# Mutating a minibinder against a bacterial DNA alkylation repair protein

Target sequence: MINNIVSTYAFIKKGQVKDTFKIAEILLYDEHELINKAVGSWIREAGKKDREKLLAFLDQHGKSMPRVTLRMAIEKQDPEQRDYYMKLKP

Starting binder, 91 residues: SEEEEEREEKEEEEFEKIEDIFFEEFDPKAFDEISEYLEKVEKENEENGGGGEEDEEELHQELQMNAKKILYKHIEEMEEELKKVEKKLLQ

The predicted pose of the binder on its target:
């Protein structure tokens, strides 16, 4: 069962990073907590494959996106990067 | 009692770990389904010649609605499974 989960996460390949951010933009401002967490998780995984696209997405949306989504999306970044984006507010 | 209180805290921690496992399974399945839906819609939009501004607004609203439906379906299924696990833990 765990192997199935790992195999599915490997499905987010470098060629799918663009689709991930498209999906994220569609769902980014949903009010449901689980959707906010899912989007954050997808962005985080895509950022592992393309850090530059992640940072660009956060530069564009970091001020307004749900905080739980942002916190999850930047979880793997340096503490200074995490602090920078979490302090961005409208 | 102290023993009962400690047992309840351990059960809460165990349930939180189970929720994380369910979320990890839900997360990839929902992503795959939404990604396939988006690829289908993009292909259909290209066949229509790229549409005007009115078509793009309707497409955006349709994408949001259907992506939410897919995600809510998976959320509902996950919540039902979590309730079954919670029931077993509390029995």

The site is mostly helical, and the binder lays two helices across it. The first runs past target F11, I23, W42 and A38, with charged D19 and K22 nearby. The second covers target I26, L27, L34 and I35 and reaches the loop carrying D30 and H32.

All structures and binding changes here come from computer prediction, and none is measured. Each design mutates the working design, meaning the best binder so far, and is compared with it.

1. The S35R variant is predicted to keep the affinity of the working design. Binder S35, in the first helix, only grazes target D19 and I23. Arginine rests against D19 but forms no salt bridge, and a few contacts change elsewhere. Serine stays.

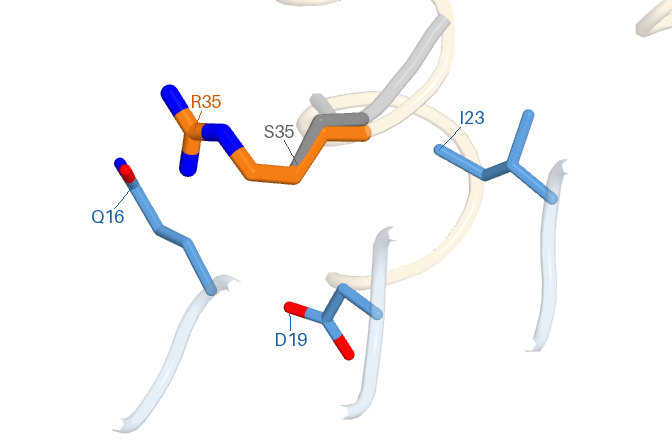
S35R beside target Q16, D19 and I23, with the old side chain gray, the new one orange and target residues blue. The close-ups each come from a single predicted structure, whose polar contacts are dashed; only those that persist from model to model count as bonds in the text.

2. Next is F31V. Predicted outcome: a large loss of affinity. Binder F31 sits among target F11, I12, T20, I23 and W42, and with valine there is no reliable bound pose. A short, branched side chain probably cannot span this largely hydrophobic pocket. F31 stays.

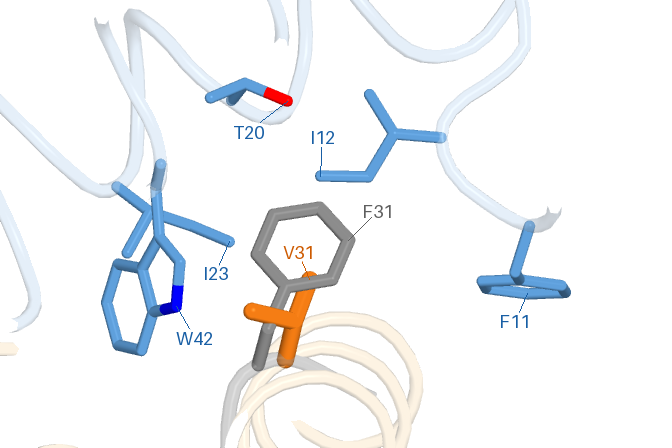
F31V laid onto the earlier pose, with target F11, I12, T20, I23 and W42.

3. For E39Q, the modelled result is that binding holds. Binder E39 lies near target D19, another negative charge, while neutral glutamine just brushes it. The repulsion apparently costs little, and the mutation is not kept.

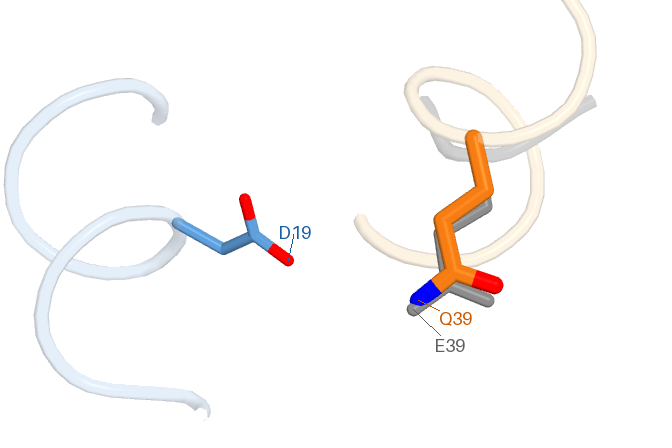
E39Q beside target D19.

4. The variant with E25S and I75P is expected to lose a great deal of affinity. Binder E25 has no lasting target contact, whereas I75, in the second helix, lies against target H32, L34 and I35. The variant finds no dependable pose. Helix-breaking proline is the likelier cause, though the pair cannot be separated. Both are dropped.

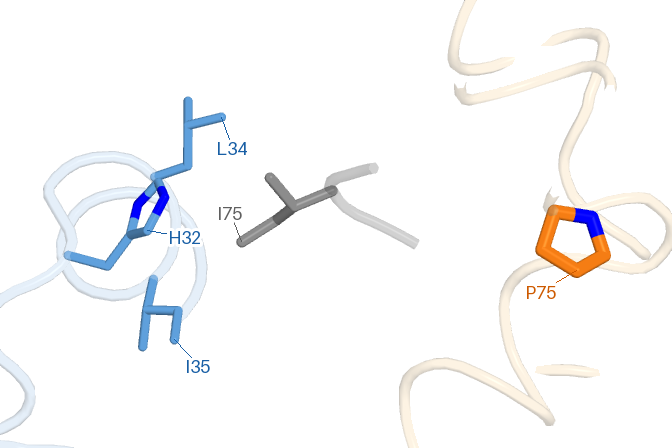
I75P laid onto the earlier pose, with target H32, L34 and I35.

5. Next is D27N. Predicted outcome: about the same affinity. Binder D27 hydrogen-bonds to target Y9, S41 and W42. Asparagine keeps only the S41 bond and the packing on W42, suggesting that the charge and the full network are dispensable here. With no gain, D27 remains.

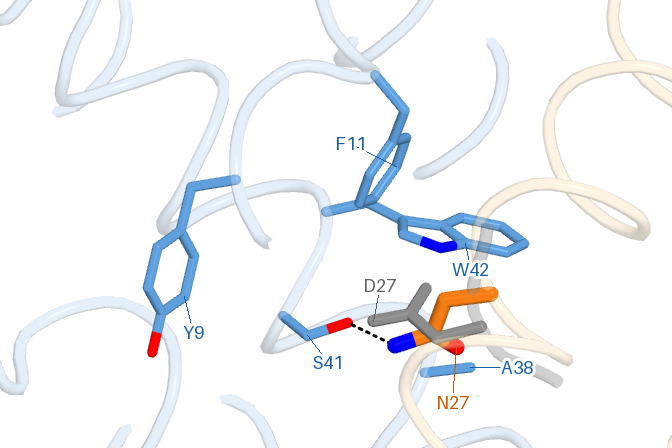
D27N among target Y9, F11, A38, S41 and W42.

6. For Q64I, the modelled result is that binding worsens. Binder Q64, in the second helix, touches target I26 and hydrogen-bonds to its backbone. Isoleucine still touches I26, but its hydrocarbon side chain cannot make that bond, which may explain the loss. Binder E42 also loses its salt bridge to target K22. Q64 stays.

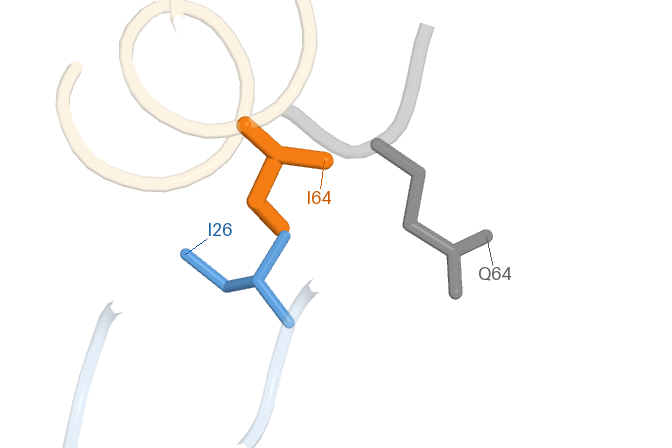
Q64I beside target I26.

7. The A30V variant is predicted to lose affinity. Binder A30 makes only glancing contact with target W42, and valine leaves the pose uncertain. Its branched side chain may crowd this spot or suit the helix less well. Alanine is retained.

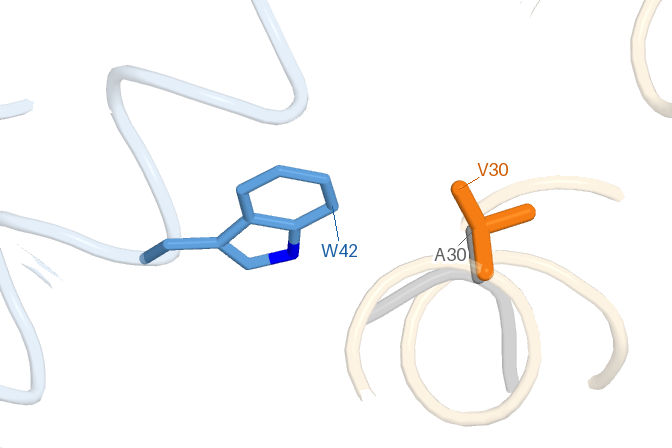
A30V beside target W42.

8. Next is S35Y. Predicted outcome: a large gain of affinity. Where serine hardly reaches the target, tyrosine lies against target Q16, D19 and I23, although binder F31 gives up its own contact with I23. A broad, rigid ring seems to cover this partly polar surface better than either serine or flexible arginine. This becomes the working design.

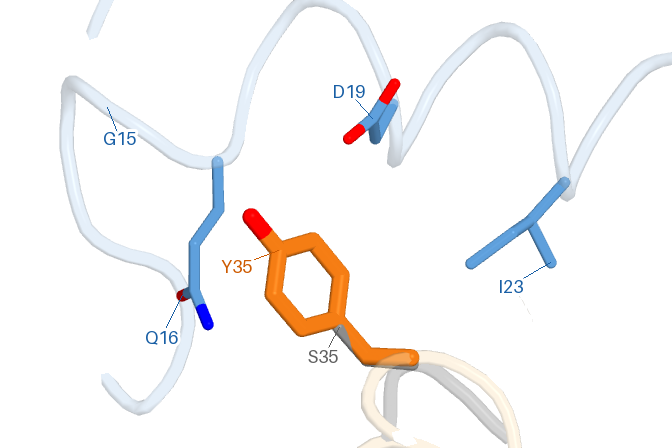
S35Y with target G15, Q16, D19 and I23.

9. For P28Q with E42N, the modelled result is that binding improves. Binder P28 by now rests on target F11, as does the glutamine replacing it. Asparagine at 42 gives up a salt bridge to target K22 but also ends a repulsion with target D19. Binder F26 gains contact with target A38, and binder D27 a backbone hydrogen bond to target W42. Removing proline may let the first helix settle, but neither mutation can be credited alone. Both are carried forward.

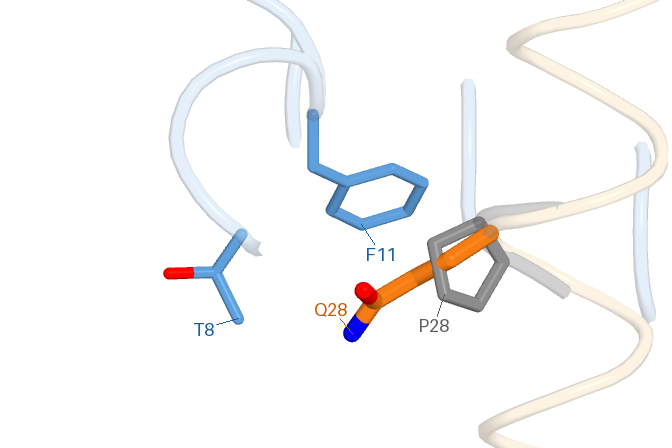
P28Q beside target T8 and F11.

10. The F31L variant is expected to lose much of its affinity. Leucine touches target I23 and W42 but misses F11, I12 and T20, which phenylalanine reaches. The binder shifts, pulling its Q28 off target F11 and its Y35 off target Q16 and D19. As with valine, hydrophobicity seems insufficient without the ring's reach. F31 stays.

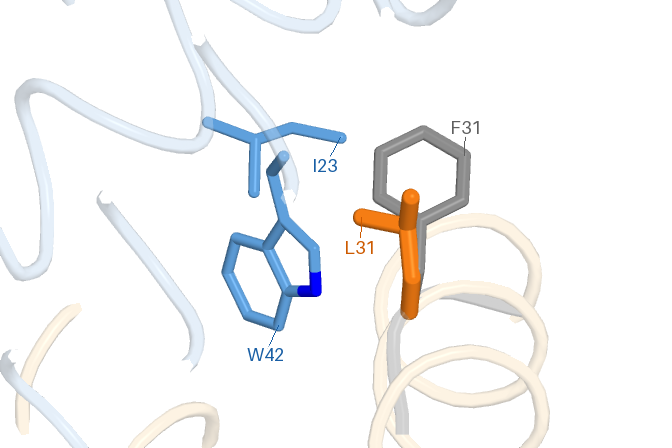
F31L with target I23 and W42, the old binder laid onto the new pose.

11. Next is Y35S. Predicted outcome: a large loss of affinity. Restoring serine trades packing on target Q16, D19 and I23 for a faint touch on I23. The binder also loses the D27 backbone bond and the Q28 contact, so tyrosine may help seat this whole stretch of helix. Y35 stays.

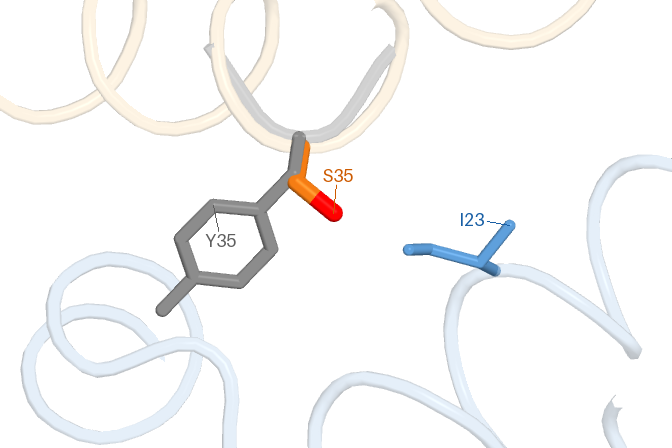
Y35S beside target I23, the old binder laid onto the new pose.

12. For F31M with M78R, the modelled result is that binding worsens. Methionine at 31 keeps target I12 and W42 but loses F11 and T20. Arginine at 78 lies on target L34, as the old side chain does. Several other contacts rearrange. A poorly filled pocket would fit the other results at 31, though M78R may contribute. Neither is kept.

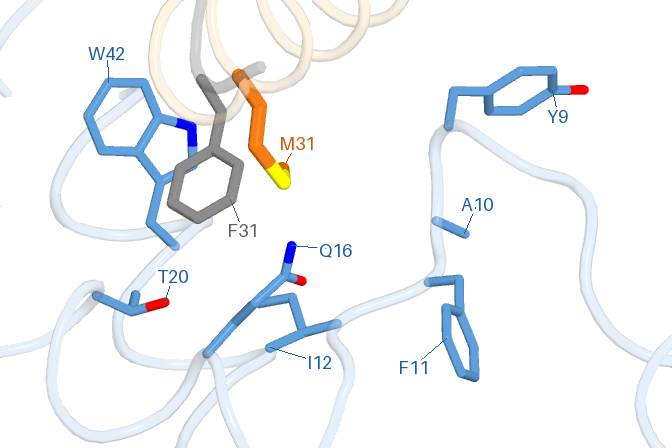
F31M with nearby target residues including F11, I12, T20 and W42.

13. The F26Y variant is predicted to lose affinity heavily. Binder F26 rests on target A38, whereas tyrosine has no stable target contact. The pose moves, taking binder Q28 off target F11 and binder F31 off target I12. The added hydroxyl may be hard to accommodate against this small nonpolar surface. F26 stays.

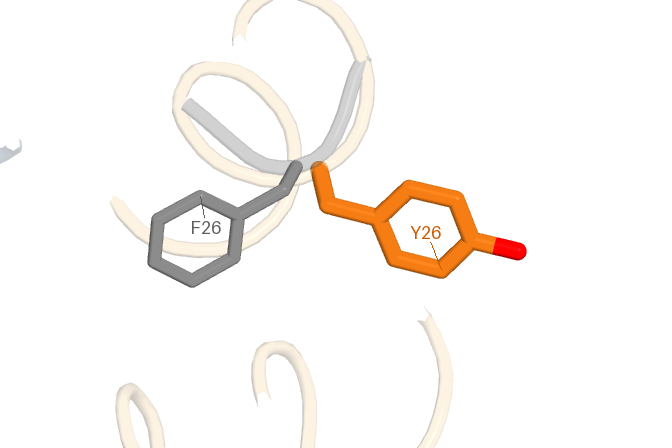
F26Y, the old binder laid onto the new pose, with no target residue close enough to draw.

14. Next is A67F. Predicted outcome: a gain of affinity. Binder A67, in the second helix, reaches only target L27. Phenylalanine spans target I23, I26 and L27, presumably burying hydrophobic surface that alanine leaves uncovered. This becomes the working design.

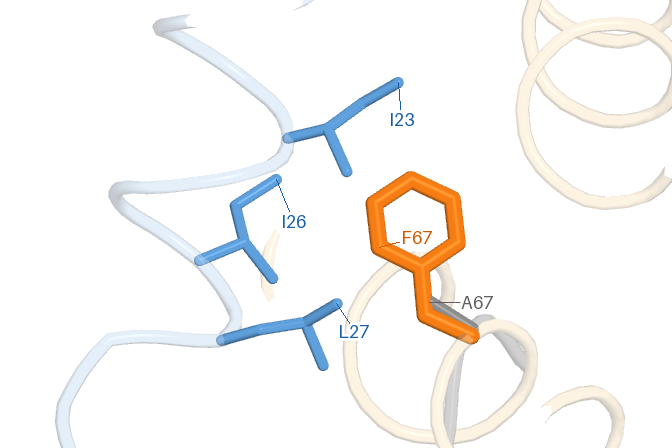
A67F against target I23, I26 and L27.

15. For Y35A with M78T, the modelled result is that binding worsens. Alanine only skims target Q16 and I23, giving up tyrosine's packing on Q16 and D19. Threonine at 78 loses an already faint contact with target L34, and binder F26 leaves target A38. The missing ring is the likelier cause, given Y35S. Both are dropped.

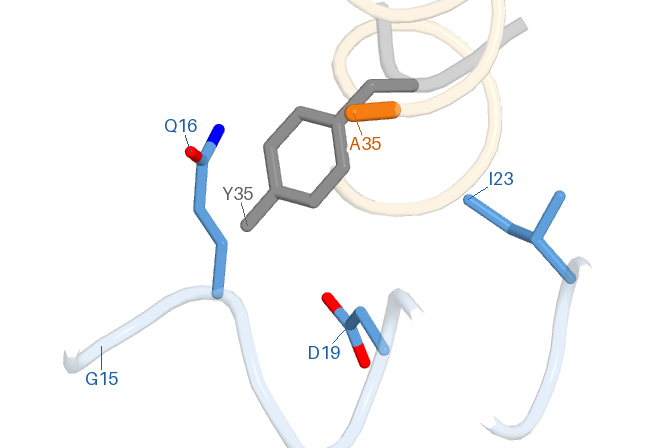
Y35A with target G15, Q16, D19 and I23.

16. The variant with Y35F and F67W is expected to lose affinity. Position 35 still lies on target Q16 and D19, and position 67 on target I23, I26 and L27, so the contacts do not explain the result. The missing hydroxyl, the bulkier tryptophan or both could be responsible. Neither is kept.

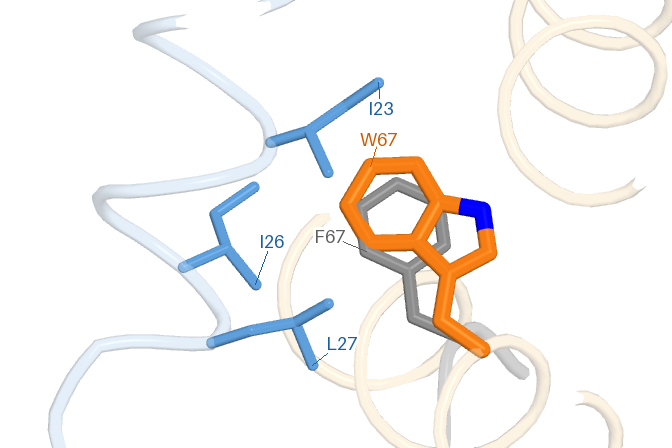
F67W against target I23, I26 and L27.

17. Next is F23W. Predicted outcome: a loss of affinity. Binder F23, in the first helix, covers target L34, K37 and A38. Tryptophan keeps K37 and reaches target M72 but leaves the other two. Binder Y35 gains a hydrogen bond to target Q16, while binder F26 and Q28 lose their contacts. The larger ring seems to disturb the fit, and F23 stays.

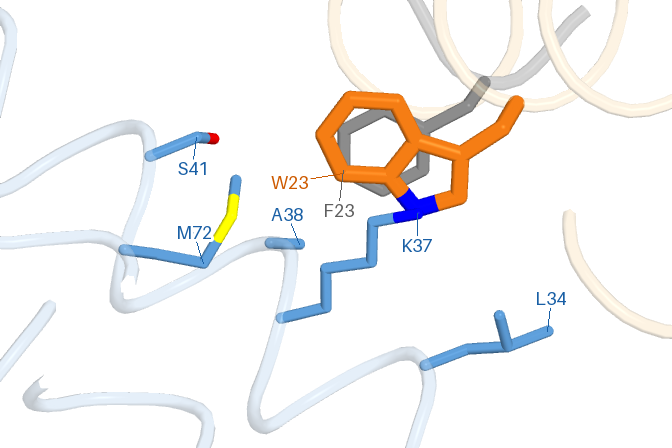
F23W with target L34, K37, A38, S41 and M72.

18. For K68E with L71Q, the modelled result is that binding worsens sharply. Glutamate at 68 turns a salt bridge with target D30 into a meeting of like charges. Glutamine at 71 loses target L27 and puts a polar group against target I35 and W42. Binder Y72 gains a hydrogen bond to D30, but binder Q64 loses its bond to target I26. Either mutation could plausibly do harm, and both are dropped.

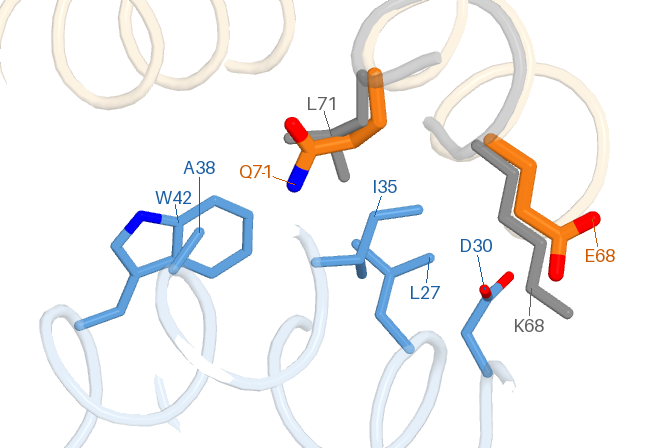
K68E and L71Q with target L27, D30, I35, A38 and W42, the old binder laid onto the new pose.

19. The F67M variant is predicted to lose affinity. Methionine touches the same target I23, I26 and L27, but a flexible chain probably covers them less snugly than a flat ring. Binder F31 also loses target I12, and binder L38 loses target D19. F67 stays.

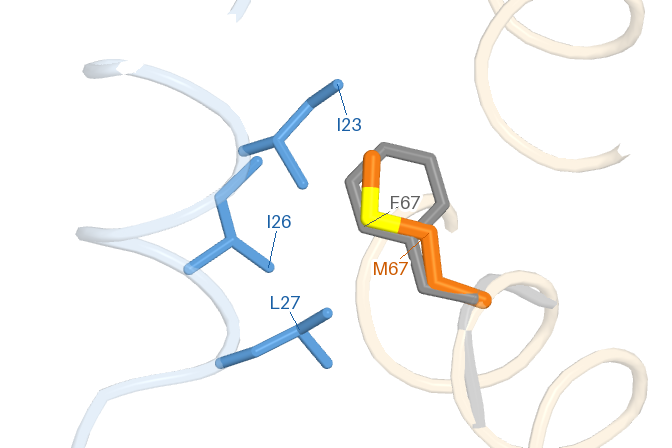
F67M against target I23, I26 and L27.

The best binder overall is design 14, which carries P28Q, S35Y, E42N and A67F. Its interface is modelled with confidence, and its predicted binding is far better than that of the start.

Final sequence: SEEEEEREEKEEEEFEKIEDIFFEEFDQKAFDEIYEYLEKVNKENEENGGGGEEDEEELHQELQMNFKKILYKHIEEMEEELKKVEKKLLQ

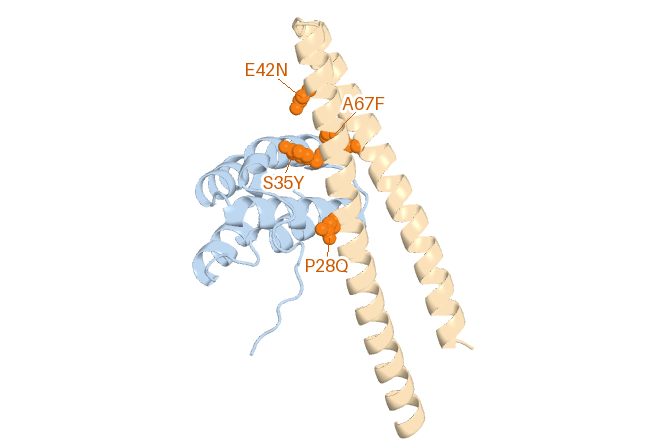
The final complex, with the target pale blue, the binder pale orange and side chains that differ from the start as orange spheres.

For this target, the predictions favor well-fitted aromatic rings along both helices. In the first, they favor phenylalanine at binder 31 for the pocket formed by target F11, I12, T20 and W42, and tyrosine at 35 over target Q16 and D19. Phenylalanines at 23 and 26 suit the surface around target A38, with a small alanine at 30. Glutamine at 28 and asparagine at 42 are supported only as a pair.

In the second helix, they favor phenylalanine at 67 across target I23, I26 and L27, and glutamine at 64 to hydrogen-bond to the backbone of I26. Lysine at 68 opposite target D30, and hydrophobic side chains at 71 and 75, also look worth keeping, although these are tested only in double mutants.

The predictions argue against non-aromatic replacements at 31 and 67, small residues at 35, tryptophan at 23, tyrosine at 26, valine at 30 and probably proline within the second helix. Neutralizing the charge at 27 or 39 makes little computed difference, so the shape and fit of the rings appear to deserve attention first.